Mutating a nanobody against a 2Fe-2S ferredoxin-type protein

The target is a 2Fe-2S ferredoxin-type domain-containing protein from Rhodospirillales: MTATDKDTAGEAGAVRITFVLNDGTRRSVTGRPCQSLMQLAKSNGIPGIEGDCGGNCVCGTCLVSHLSDLPLPPVQTVESEMLVFLASGDASARLACQIPVDERFDGLVVKVAGLI

The starting nanobody, numbered sequentially along its chain, is: QVQLVETGGGLVQTGGSLRLSCKASGRTSGIYSAGWFRQAPGKERDFVAKIEWIGGTTTYADSVKGRFTISRDNASNMVYLLMNNLKPEDTAVYYCAALQLLRSEYGYPYAKMYWGQGTQVTVSS

Co-folded model of the target and the binder:
Amino acid sequence: MTATDKDTAGEAGAVRITFVLNDGTRRSVTGRPCQSLMQLAKSNGIPGIEGDCGGNCVCGTCLVSHLSDLPLPPVQTVESEMLVFLASGDASARLACQIPVDERFDGLVVKVAGLI
Amino acid sequence: QVQLVETGGGLVQTGGSLRLSCKASGRTSGIYSAGWFRQAPGKERDFVAKIEWIGGTTTYADSVKGRFTISRDNASNMVYLLMNNLKPEDTAVYYCAALQLLRSEYGYPYAKMYWGQGTQVTVSS
């Protein structure tokens, strides 16, 4: 039985995303394309992603490291400049507020950045 | 809460020098890094320089290496940007930024970034 595209057209494609915490604990959550990765983390109580600036790429409290093989959107200039300040030397670093949840992100794994 | 205030901006001719200062005040315990960004009219905010408290490690954007020097004074919570051999393309609002180590309610460390209001640097031909 094939579900019709009409039945899913009004709903965002849900995907499963895993946050790895500082202590190695893994938290898997269900995300929807109507939100950023930062918003997803906050709504699920992921510690270490505070998101104080509301996603304006100016506070750094949404720093993550990408651990999976999935392609992410390219780093834009504003994010790149911030990452030099926040996370120089970590090529996998991204700001979660700059990553919109995408229906292709099923199986995405990111580590919540620690300062160690 | 950390407040950052920049001073030392102004008008200078090509080839000239300026020193910017950034004073941190408020709950400054836990600040471990600071730096400078700049934003020219109609352009994005660009990284300029960073200094880390531990080890004194500095990082510079390629466009300012050899001309700009970042330094700090531990006792006064001051960070400085000495800008030599200024060029018209250095014209921008310069923003101080700082990173503070904090802990979540669960004890996890994280960094919070703070910004100053900016100071104008104008380099004339």

Every structure and binding effect here is computed rather than measured.

The binder's Lys112, in CDR3, forms a salt bridge with target Asp52 and rests against Thr61. Does Lys112Glu raise, lower or preserve predicted binding? It roughly preserves it, and the starting sequence remains the working design. Glutamate only grazes target Val58, but the binder shifts and its Arg45 pairs with target Glu81, which may offset the lost bridge.

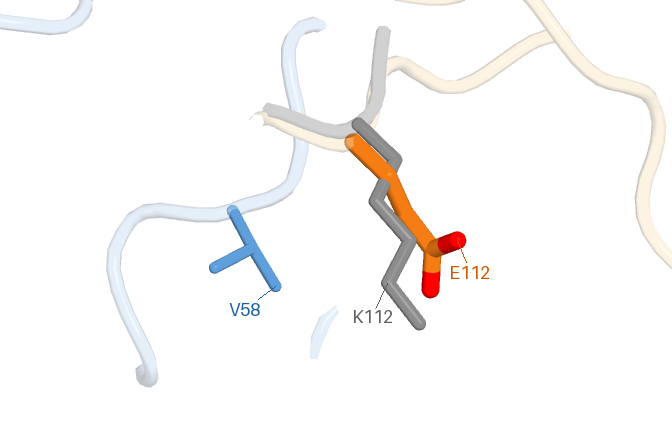
Lys112Glu near target Val58, with the old binder overlaid on the new pose, the old side chain gray, the new one orange and the target blue. Dashes in these pictures mark polar contacts in a single prediction; the text counts only contacts that most of the models share.

Binder Ser104, in CDR3, just reaches target Glu50. What is the expected outcome of Ser104Tyr? Binding is likely improved, and this becomes the working design. The ring lies against target Pro47, Gly48 and Glu50, with hydrogen bonds to Glu50 and the Gly48 backbone, so its longer reach probably explains the gain.

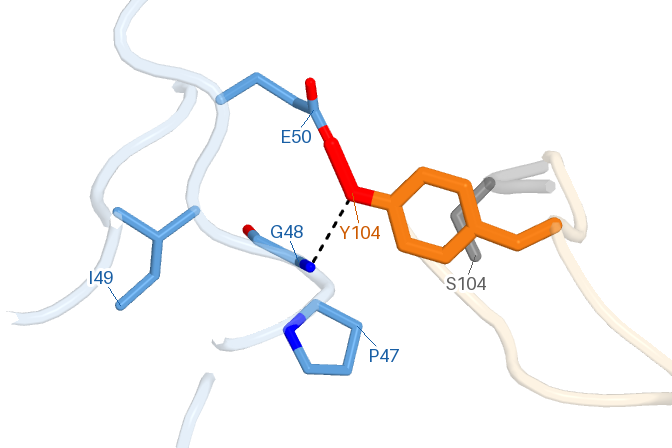
Ser104Tyr with target Pro47, Gly48, Ile49 and Glu50.

Binder Lys50, in CDR2, leans on target Phe85 and hydrogen-bonds to its backbone and to Ser88. Is the Lys50Arg variant predicted to bind more tightly? No, more weakly. Arginine bonds to the backbone of target Val84 instead of Phe85, and the binder moves, losing the backbone hydrogen bond from its Phe47 to target Glu81. The site may have little room for a larger group.

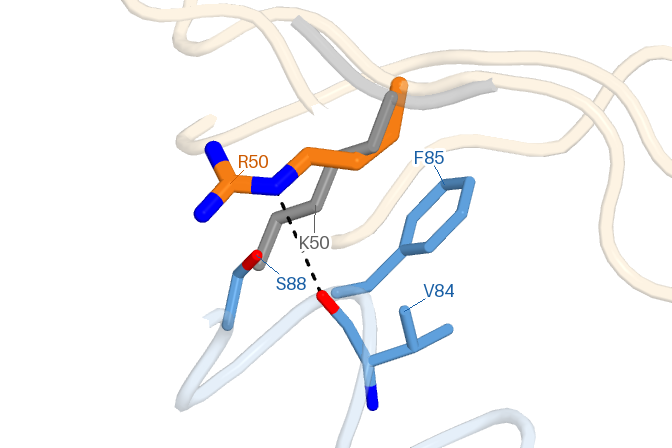
Lys50Arg with target Val84, Phe85 and Ser88, the old binder overlaid on the new pose.

Binder Pro109 brushes target Asn22. Does Pro109Gln favor or disfavor binding? The prediction is that it disfavors it. Glutamine meets target Ile116, but binder Tyr104 loses its hydrogen bond to target Gly48. Proline's rigidity may help shape CDR3.

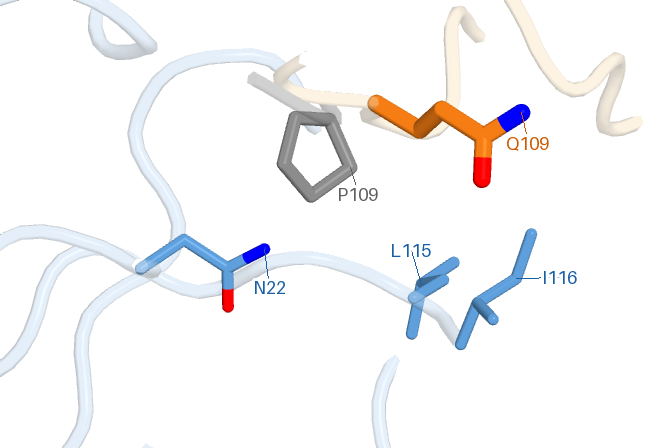
Pro109Gln with target Asn22, Leu115 and Ile116.

The working design still has Lys50 against target Phe85 and Ser88. What does Lys50Trp do to predicted binding? It lowers it sharply, leaving no reliable bound arrangement. As with arginine, crowding is a plausible cause.

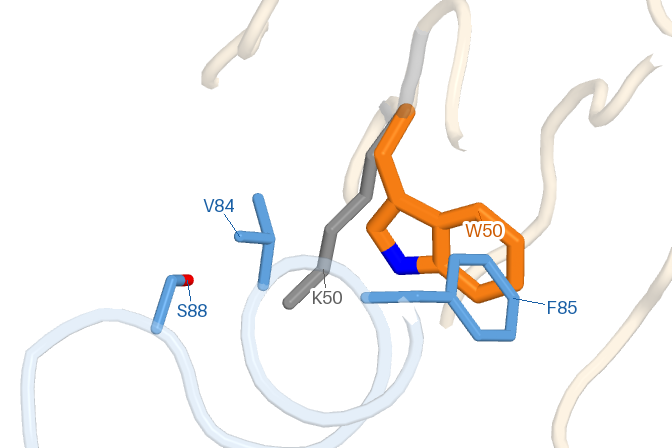
Lys50Trp overlaid on the earlier pose, with target Val84, Phe85 and Ser88.

Binder Leu99 sits against target Phe85 and Leu86, binder Leu101 has no lasting contact, and binder Pro109 skims target Asn22. How should Leu99Met, Leu101Ile and Pro109Ile fare together? Binding is likely much impaired. The complex is too uncertain to single out a cause.

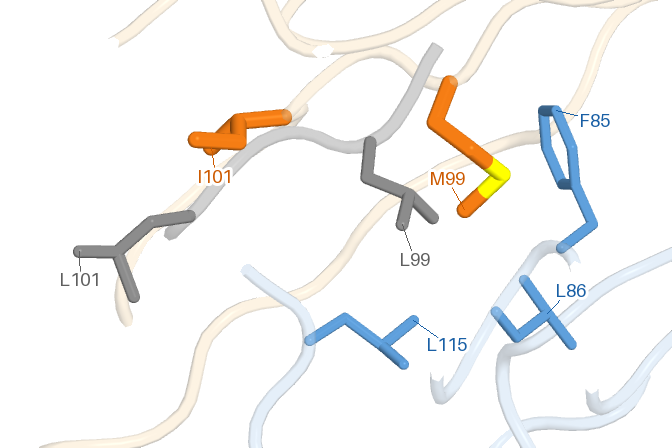
Leu99Met and Leu101Ile with target Phe85, Leu86 and Leu115.

Of those two binder leucines, only Leu99 holds the target, at Phe85 and Leu86. Does Leu99Ile with Leu101Asn bind more tightly? No, predicted binding is weaker. Isoleucine keeps both contacts and asparagine finds no steady partner, while binder Tyr104 loses its hydrogen bonds to the target, suggesting an indirect effect on loop shape.

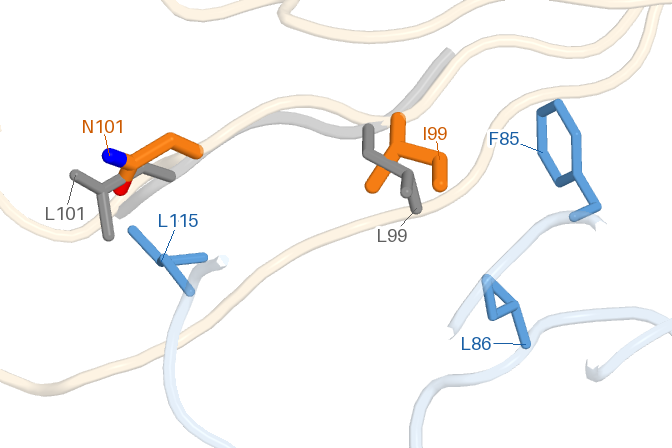
Leu99Ile and Leu101Asn with target Phe85, Leu86 and Leu115.

Binder Leu99 meets target Phe85 and Leu86, while binder Tyr104 covers target Pro47, Gly48 and Glu50. Do Leu99Phe and Tyr104Arg favor binding? They strongly disfavor it in the prediction, and no dependable pose emerges. Added bulk at 99 or loss of the ring at 104 could contribute.

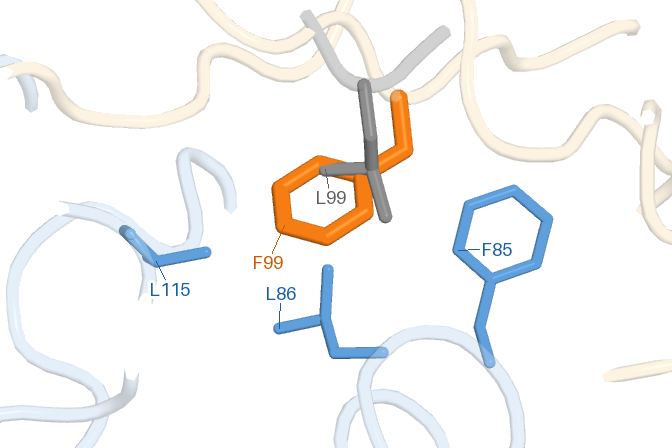
Leu99Phe with target Phe85, Leu86 and Leu115.

Binder Ala111 lightly touches target Thr61 and Leu115. Does Ala111Gly, combined with Leu99Ile beside target Phe85 and Leu86, raise or lower predicted binding? It lowers it greatly, and the binder cannot be placed with confidence. Glycine may loosen the loop, but this step does not isolate it.

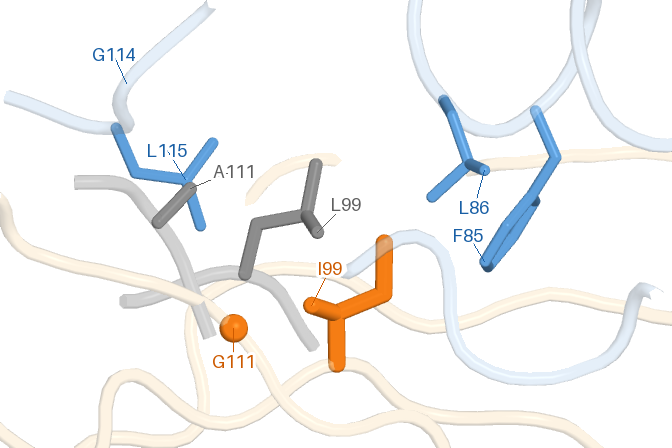
Leu99Ile and Ala111Gly with target Phe85, Leu86, Gly114 and Leu115.

In the binder, Gly35 of CDR1 grazes target Phe85, Leu101 lacks a steady partner, and Ala111 skims target Thr61 and Leu115. What is expected of Gly35Arg, Leu101Phe and Ala111Lys? Binding is likely far poorer, with no trustworthy pose. Long charged side chains may not fit where such small ones sat.

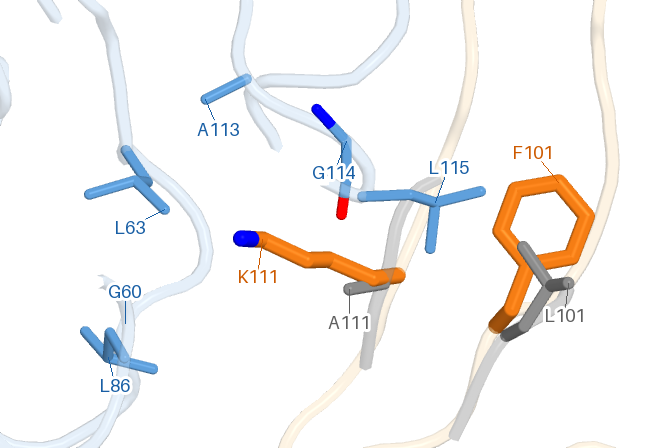
Leu101Phe and Ala111Lys overlaid on the earlier pose, with target Gly60, Leu63, Leu86, Ala113, Gly114 and Leu115.

Binder Tyr108 lies on target Leu21, Asn22 and Pro47, hydrogen-bonding to the Asn22 backbone, while binder Leu101 and Pro109 touch little. Do Leu101Met, Tyr108Gly and Pro109Leu tighten binding? No, it is predicted to be much weaker. The placement is unreliable, though losing both an aromatic contact and a stiff proline is a plausible reason.

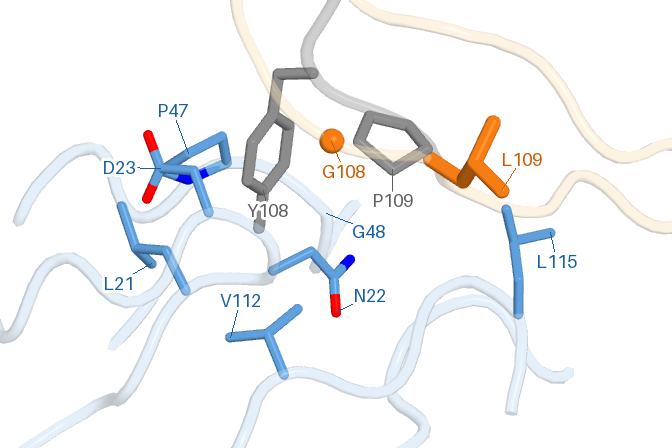
Tyr108Gly and Pro109Leu overlaid on the earlier pose, with target Leu21, Asn22, Asp23, Pro47 and Gly48.

Binder Leu99 remains against target Phe85 and Leu86. Does Leu99Ser alone favor or disfavor binding? It disfavors modelled binding. Serine scarcely reaches either residue, and its hydroxyl probably suits this greasy patch poorly.

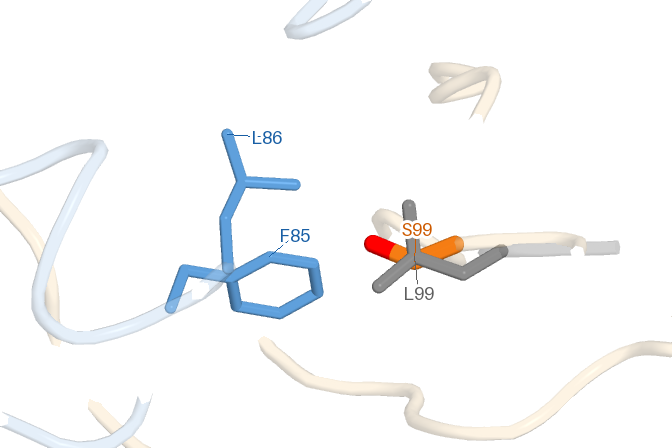
Leu99Ser with target Phe85 and Leu86.

Binder Met113, in CDR3, nestles against target Cys59, Met82 and Phe85. Does Met113Thr raise, lower or preserve predicted binding? It lowers it substantially. Threonine hydrogen-bonds to the Cys59 backbone and still meets Met82, but loses Phe85. A polar group may be costly in these nonpolar surroundings.

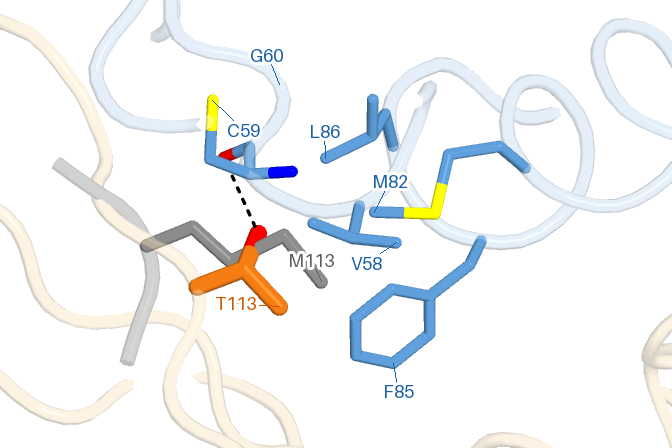
Met113Thr with target Val58, Cys59, Gly60, Met82, Phe85 and Leu86.

Binder Leu99 contacts target Phe85 and Leu86, binder Tyr104 contacts target Pro47, Gly48 and Glu50, and binder Tyr106 has no stable partner. What is expected of Leu99Ala, Tyr104Ser and Tyr106Asp? Binding is likely improved, and all three enter the working design, undoing the earlier mutation at 104. Ala99 keeps target Phe85, while Ser104 and Asp106 only skim the target loop around Pro47. Binder Tyr32 and Ser33 gain hydrogen bonds to the backbones of target Leu86 and Phe85, respectively. A small nonpolar residue at 99 may let CDR1 approach, but no single mutation can take the credit.

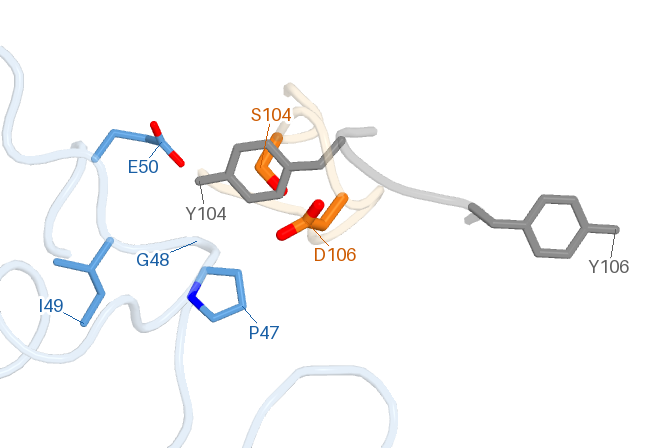
Tyr104Ser and Tyr106Asp with target Pro47, Gly48, Ile49 and Glu50.

Binder Tyr110 spans target Gly48, Glu50 and Thr61. Does Tyr110Asn bind more tightly than the new working design? No, computed binding is weaker. Asparagine retains only Thr61, probably being too short to cover the patch.

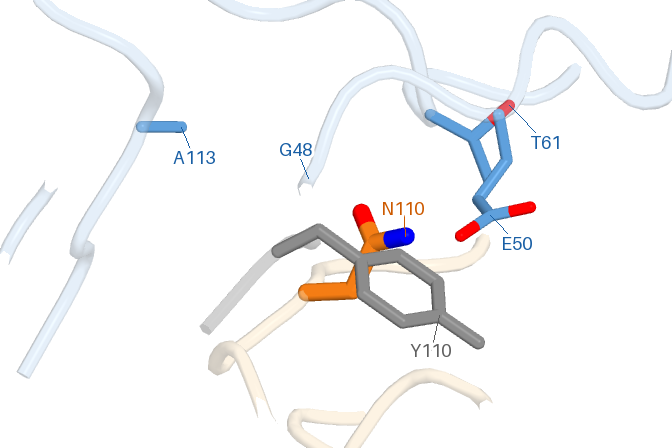
Tyr110Asn with target Gly48, Glu50, Thr61 and Ala113.

Binder Leu101 now rests on target Ile116, and binder Met113 contacts target Cys59, Met82, Phe85 and Leu86, with a backbone hydrogen bond to Cys59. Do Leu101Thr and Met113Val favor or disfavor binding? They are predicted to favor it, and both are kept. Thr101 hardly reaches target Ile116, while Val113 preserves all of methionine's contacts. Valine is shaped like threonine but nonpolar, which may suit this site, although the contacts do not explain the gain and neither mutation is tried alone.

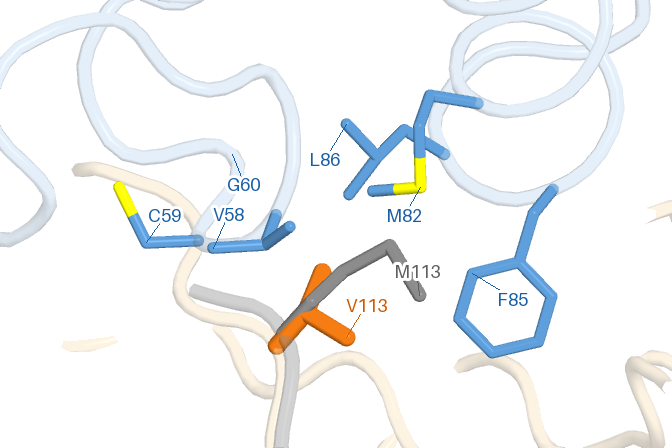
Met113Val with target Val58, Cys59, Gly60, Met82, Phe85 and Leu86.

Binder Tyr110 still covers target Gly48, Glu50 and Thr61. What is the expected outcome of Tyr110His? Binding is likely impaired. Histidine keeps Gly48 and Glu50 but loses Thr61, so, like asparagine, it seems too small to span the site.

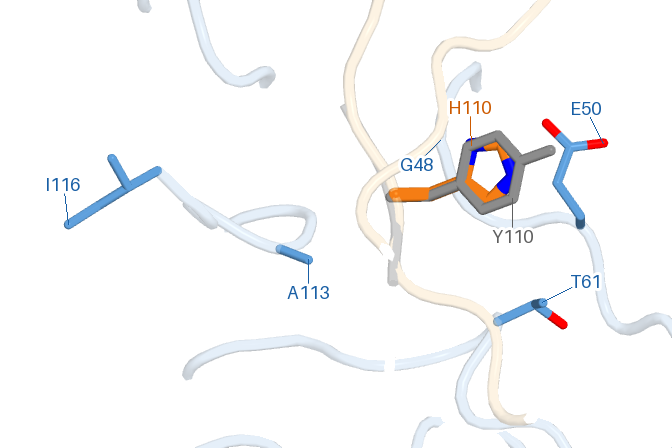
Tyr110His with target Gly48, Glu50, Thr61, Ala113 and Ile116.

The best design overall carries Leu99Ala, Leu101Thr, Tyr106Asp and Met113Val. It is predicted to bind far better than the start, with moderate confidence in its interface. Its sequence is: QVQLVETGGGLVQTGGSLRLSCKASGRTSGIYSAGWFRQAPGKERDFVAKIEWIGGTTTYADSVKGRFTISRDNASNMVYLLMNNLKPEDTAVYYCAAAQTLRSEDGYPYAKVYWGQGTQVTVSS

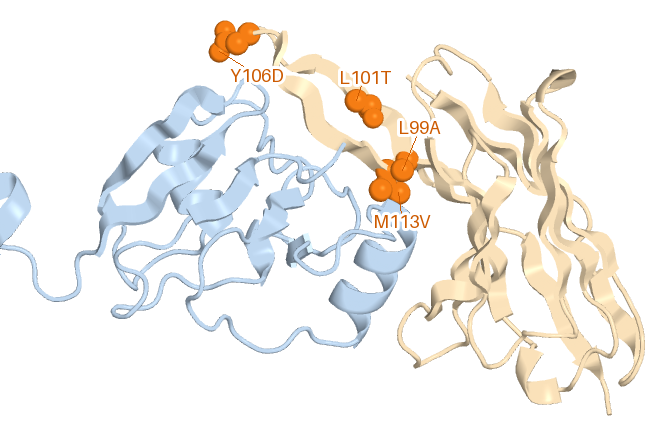
The final complex, with the target pale blue, the binder pale orange and side chains that differ from the start as orange spheres.

The predictions favor a binder that covers the target's helical patch of Met82, Phe85 and Leu86 with nonpolar side chains, here Phe37, Ala97, Ala99, Val113 and Trp115. Hydrogen bonds surround this core, from binder Tyr32, Ser33 and Lys50 to the helix backbone, and from the CDR3 backbone to target Cys59 and Thr61. On the target's loops, the favored design keeps tyrosines at binder positions 108 and 110 with a proline between them, whereas the salt bridge from binder Lys112 appears replaceable.

In the binder, the predictions argue against enlarging Lys50, shrinking Tyr110, replacing Pro109 or putting a polar side chain at 99 or 113. They also show that a gain depends on its context: Tyr104 helps the starting design, yet the best design does without it.